Mutating a nanobody against a universal stress protein

The target is a nucleotide-binding universal stress UspA family protein from the Rhizobium/Agrobacterium group.

Target sequence: MYKRIIAAVDIAKMDRAKRILCRADALADEDGEVIVMSVIEDVPGYLVADLAQDYVDRAIMTAEKKLEELCAKTGIRAVVEVRAGKCASAILTVAGERDADLIVLGSHVPDISNYFLGANADRIVRHARCSVLIDRH

Starting nanobody, numbered sequentially along the chain: QVQLVESGGGLVQAGGSLRLSCAASRSISRISLMGWYRQAPGKQRELVADITSAGFADYADSVKGRFTIARDNAKNTAYLQMNSLKPEDTAVYYCNALLSKSSEADLWGQGTQVTVSS

Every structure and binding outcome here is a computational prediction, and none comes from an experiment.

Problem: The binder's Asp58 in CDR2 forms a salt bridge with target Lys18. Its Lys101 in CDR3 holds target Asp25 by a salt bridge and a backbone hydrogen bond, and touches Ala28. What do D58Y and K101N do?

Solution: Predicted binding is much weaker, and no reliable binding geometry emerges. Removing the charges behind both salt bridges is the likely cause. The starting design remains the incumbent, the best so far.

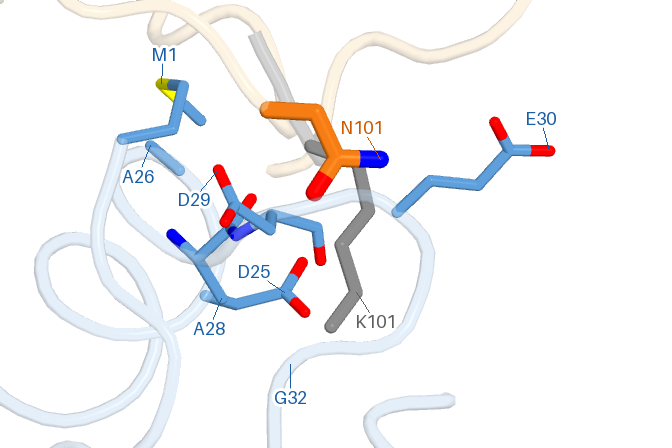
K101N near target Asp25 and Ala28, with the old side chain gray, the new one orange and target residues blue. Dashes in these pictures mark polar contacts in a single prediction; the description keeps to bonds found in a majority of the models.

Problem: The binder's Leu33 in CDR1 rests against target Arg19 and Cys22, while its Ser100 in CDR3 hydrogen-bonds to target Asp25. How do L33S and S100Y fare?

Solution: The calculation strongly disfavors the pair and cannot place the nanobody with confidence. Serine may give up hydrophobic packing, and tyrosine may crowd a small polar site.

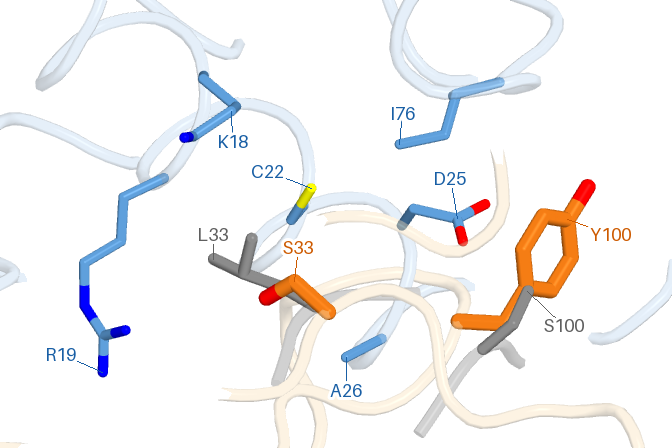
L33S and S100Y, overlaid on the earlier pose, near target Arg19, Cys22 and Asp25.

Problem: In CDR3, Leu98 lies against target Cys22 and Arg23, and binder Lys101 pairs with target Asp25. What if both become aromatic, through L98F and K101Y?

Solution: Computed binding goes down, and the new contacts are uncertain. Losing the lysine's charge could be responsible, but this round cannot separate the mutations.

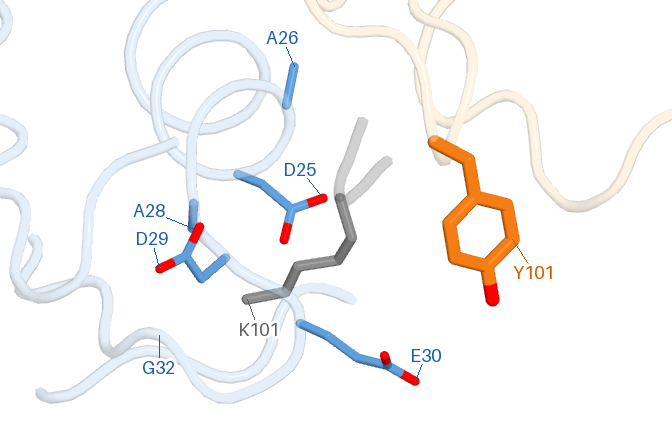
K101Y, overlaid on the earlier pose, near target Asp25, Asp29 and Glu30.

Problem: In CDR2, Thr52 touches target Lys18 and Thr74 and hydrogen-bonds to the Lys73 backbone. Binder Ala54 just grazes that same Lys73. What follows from T52L and A54Y?

Solution: The modelled interface deteriorates sharply, leaving no dependable pose. Leucine lacks threonine's hydrogen-bonding hydroxyl, and two larger side chains may be hard to fit at the end of the target helix.

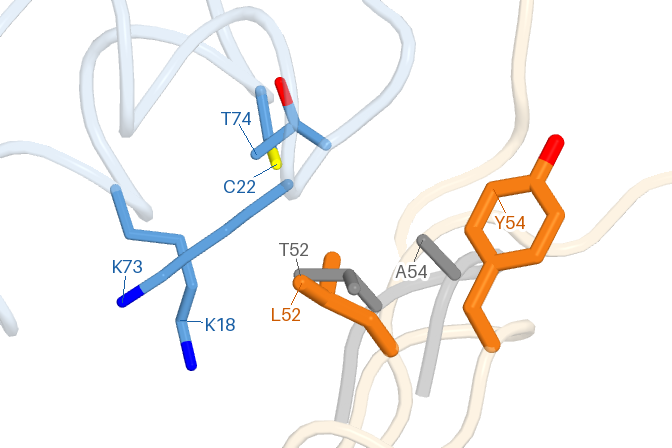
T52L and A54Y beside target Lys18, Lys73 and Thr74.

Problem: The binder's Ser100 bonds to target Asp25, and its Asp106, also in CDR3, forms salt bridges with target Arg19 and Arg23. What is the effect of S100R and D106G?

Solution: The pair is expected to reduce affinity greatly, and the docking is unresolved. Glycine cannot pair with the target's arginines, and adding a positive charge nearby may compound the loss.

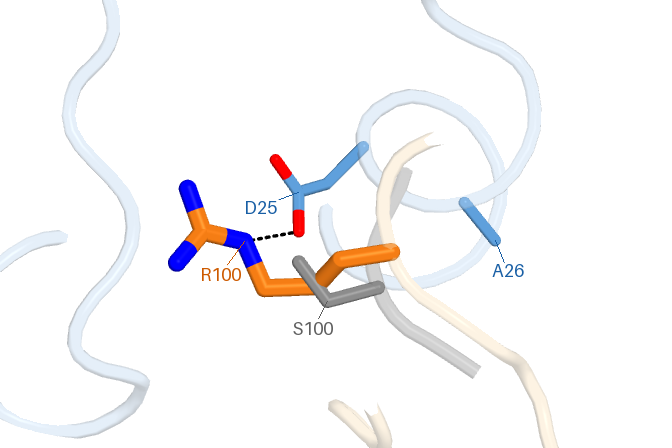
S100R beside target Asp25 and Ala26.

Problem: Phe56 in CDR2 leans on target Lys73, while binder Asp106 bridges the two target arginines. What happens with F56S and D106E?

Solution: Predicted binding is stronger, and this variant becomes the incumbent. Binder Ser56 still touches target Lys73, and Glu106 keeps both salt bridges. Elsewhere, binder Lys101 loses its salt bridge to target Asp25, and binder Ser103 leaves target Met1. Glutamate's longer reach may suit the arginines, though either mutation could account for the gain.

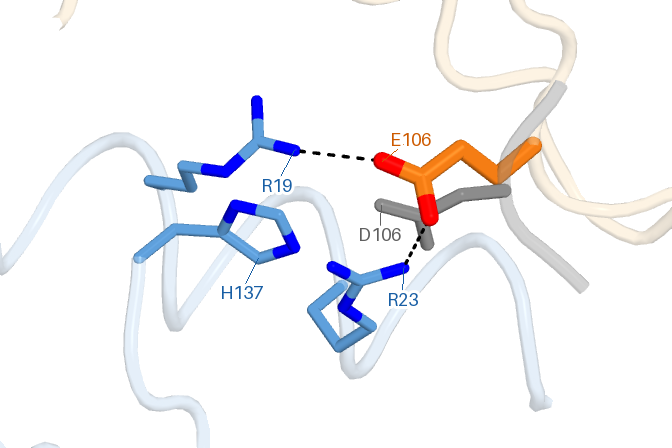
D106E with target Arg19, Arg23 and His137.

Problem: Ser103 in CDR3 now has no consistent contact with the target. Does S103P matter?

Solution: Computed binding goes up, so the proline joins the incumbent. It only brushes target Met1, which hardly explains the result. Proline restricts backbone motion and may hold the loop in a shape suited to binding.

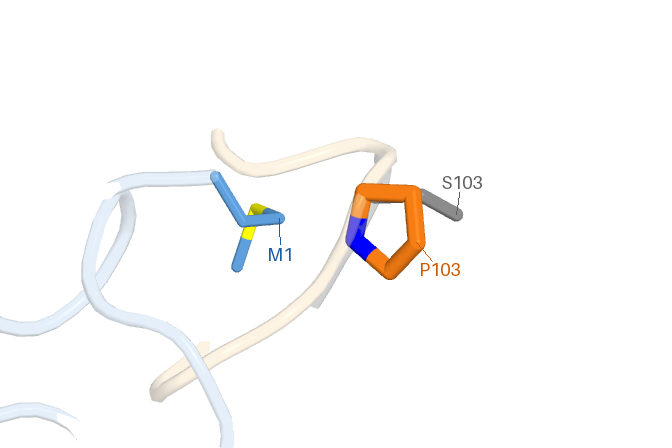
S103P beside target Met1.

Problem: In CDR2, Ser53 lightly touches target Thr74, and binder Asp58 pairs with target Lys18. What comes of S53D and D58N?

Solution: The mutations are heavily disfavored by the calculation. Binder Asp53 still only grazes target Thr74, while binder Asn58 contacts target Asp15 and Lys18 without a salt bridge. Binder Arg30 gains a bridge to target Asp25, but binder Ala54 loses its packing against target Lys73. The loop's net charge is unchanged, suggesting that the acid's position is what counts.

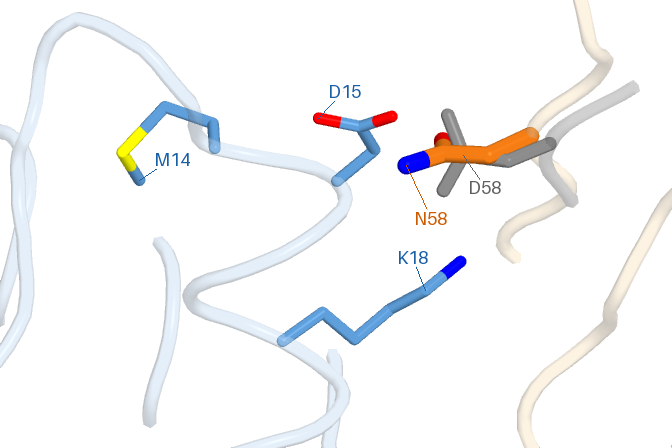
D58N with target Met14, Asp15 and Lys18.

Problem: Ser32 in CDR1 makes glancing contact with target Cys22 and Asp25. What does removing its hydroxyl with S32A do?

Solution: Predicted binding is weaker. The alanine skims only Asp25. Farther away, binder Ala54 loses its packing with target Lys73, and binder Lys101 lets go of target Ala28 and the Gly32 backbone. The serine may help position the neighboring loops.

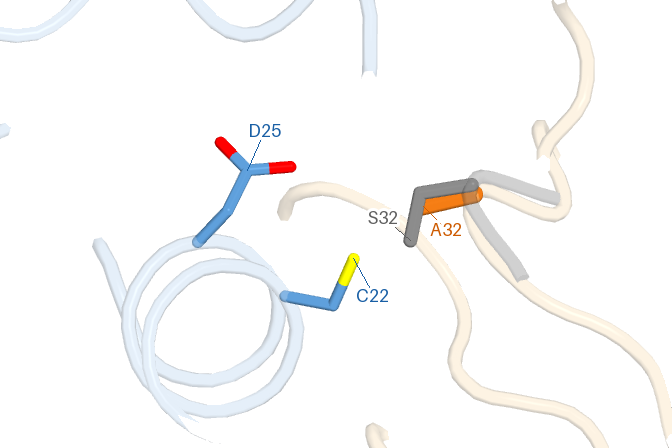
S32A near target Cys22 and Asp25.

Problem: Binder Ser100 still hydrogen-bonds to target Asp25. How does S100Y behave alone?

Solution: Computed binding goes down steeply, with no trustworthy pose. This time the tyrosine alone is responsible, probably because its ring is too bulky for the serine's place.

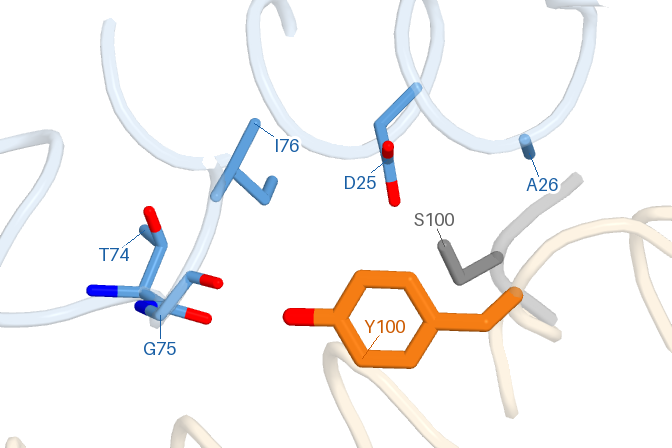
S100Y, overlaid on the earlier pose, near target Asp25, Ala26 and Ile76.

Problem: Asp50 and Asp58 in CDR2 both form salt bridges with target Lys18. What if D50Q and D58Q replace them with amides?

Solution: The modelled interface deteriorates badly, and the nanobody's placement is uncertain. Glutamine can hydrogen-bond but is neutral, so the lysine appears to need a negative partner.

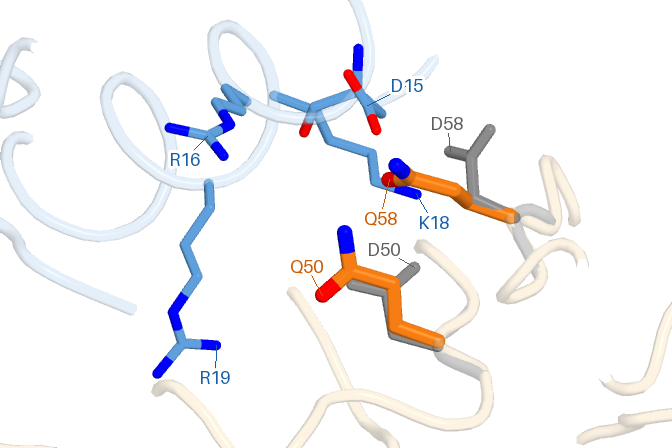
D50Q and D58Q, overlaid on the earlier pose, near target Lys18 and Arg19.

Problem: Binder Ser100 bonds to target Asp25, and binder Glu106 pairs with target Arg19 and Arg23. How does S100Y combine with the reversion E106D?

Solution: Predicted binding is far weaker. The tyrosine hydrogen-bonds to target Asp25 and packs against it and Ala26, while the aspartate keeps both bridges and bonds to target His137. However, CDR2 contacts rearrange: binder Thr52 loses its hold on target Lys18 and the Lys73 backbone, as binder Ser56 and Asp58 form new bonds to Lys73. Fitting the ring may shift the binder, although the local contacts alone do not explain the loss.

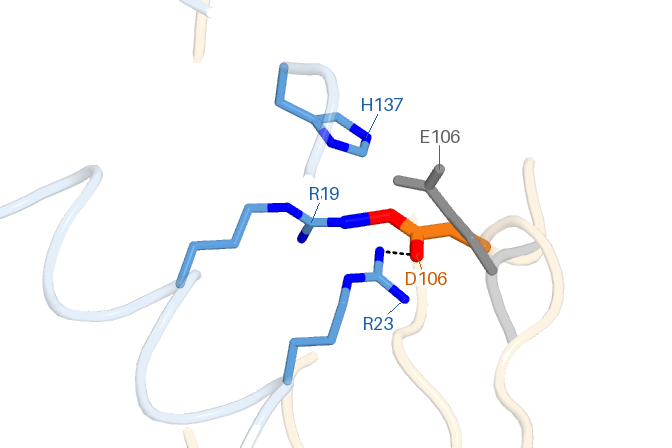
E106D with target Arg19, Arg23 and His137, the old binder overlaid on the new pose.

Problem: Arg30 in CDR1 forms a salt bridge with target Glu30, and Leu99 in CDR3 scarcely reaches target Ala26. What do R30Y and L99Y bring?

Solution: They are expected to reduce affinity substantially, and no clear pose is found. The missing charge or a disturbed CDR3 could be the reason.

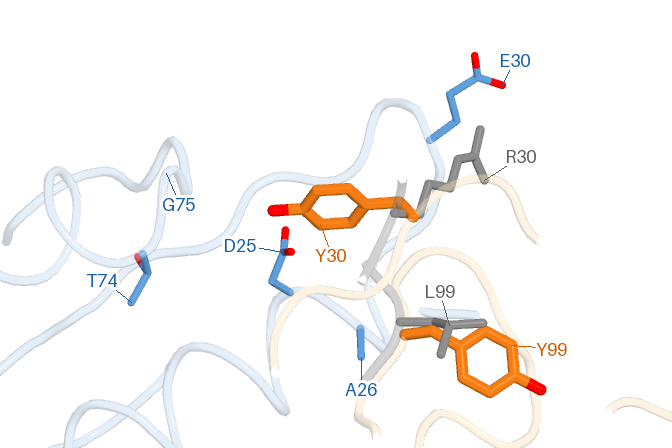
R30Y and L99Y near target Asp25, Ala26 and Glu30.

Problem: Binder Ala54 sits against target Lys73, and binder Leu98 against target Cys22 and Arg23. What is the result of A54V and L98F?

Solution: The modelled interface improves, and both mutations enter the incumbent. The valine stays on target Lys73, while the phenylalanine covers Arg19 as well as Cys22 and Arg23. Binder Lys101 regains its salt bridge to target Asp25, though it and binder Thr52 shed other contacts. A flat ring plausibly suits the arginine side chains, but neither mutation is tested alone.

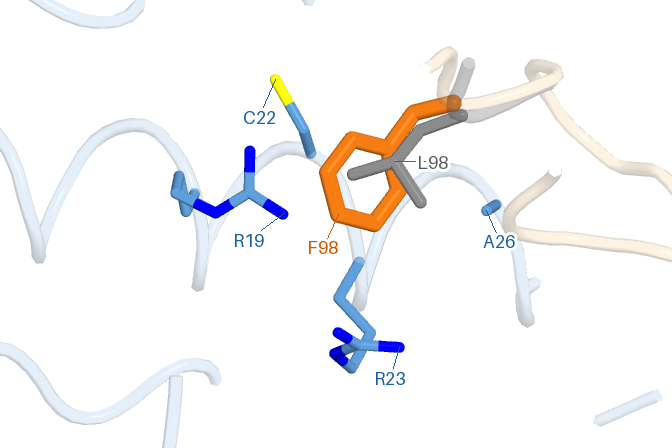
L98F with target Arg19, Cys22, Arg23 and Ala26.

Problem: Binder Ser56 touches target Lys73, and Ser102 in CDR3 shares a backbone hydrogen bond with target Ala26. Where do S56I and S102G lead?

Solution: Computed binding goes down sharply, so the incumbent stays. The isoleucine keeps the Lys73 contact and binder Ala105 picks up target Leu27, but the glycine loses the backbone bond and merely brushes target Met1. Its flexibility may loosen CDR3, although the isoleucine could also contribute.

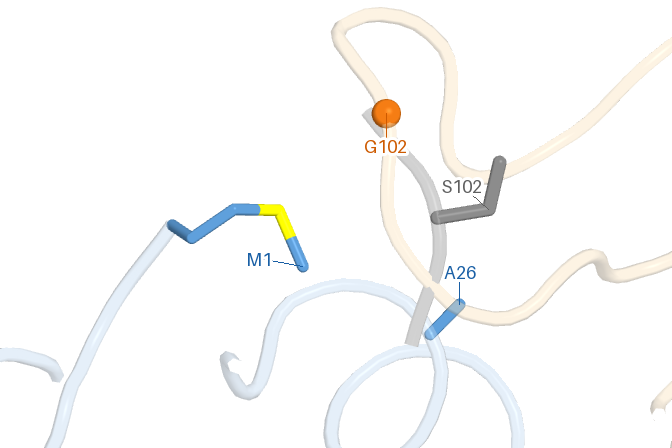
S102G near target Met1 and Ala26.

The best design overall carries A54V, F56S, L98F, S103P and D106E, and its predicted binding is much stronger than the starting nanobody's, with a confidently modelled interface.

Final sequence: QVQLVESGGGLVQAGGSLRLSCAASRSISRISLMGWYRQAPGKQRELVADITSVGSADYADSVKGRFTIARDNAKNTAYLQMNSLKPEDTAVYYCNAFLSKSPEAELWGQGTQVTVSS

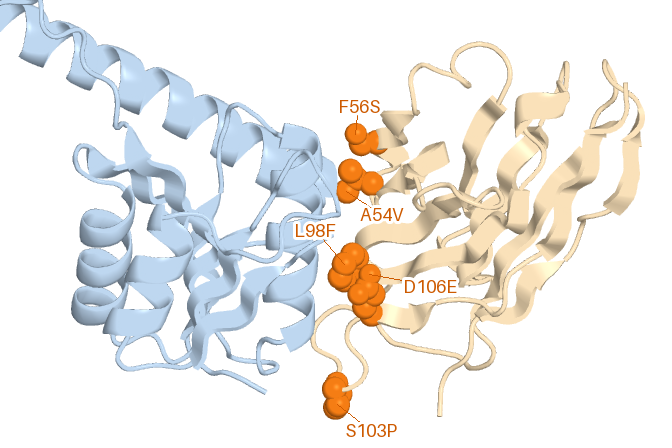
The final complex, with the target pale blue, the binder pale orange and the mutated side chains as orange spheres.

The predictions favor a binder that meets the target's basic helix with well-placed acids: Asp50 and Asp58 for target Lys18, and Glu106 for target Arg19 and Arg23. The binder's Leu33 and Phe98 supply hydrophobic packing around target Cys22, while its Tyr37 and Asn96 hydrogen-bond to target Arg19.

In CDR3, they favor a small polar Ser100 and a positive Lys101 facing target Asp25, backbone bonds from binder positions 101 and 102, and proline at 103. In CDR2, the compact Thr52, Ser53, Val54 and Ser56 fit against target Lys73 and Thr74.

The clearest binder mutations to avoid are S100Y and S32A, each disfavored alone. The paired mutations also argue, less directly, against neutralizing the salt-bridging residues, replacing Thr52 with leucine or putting glycine at 102.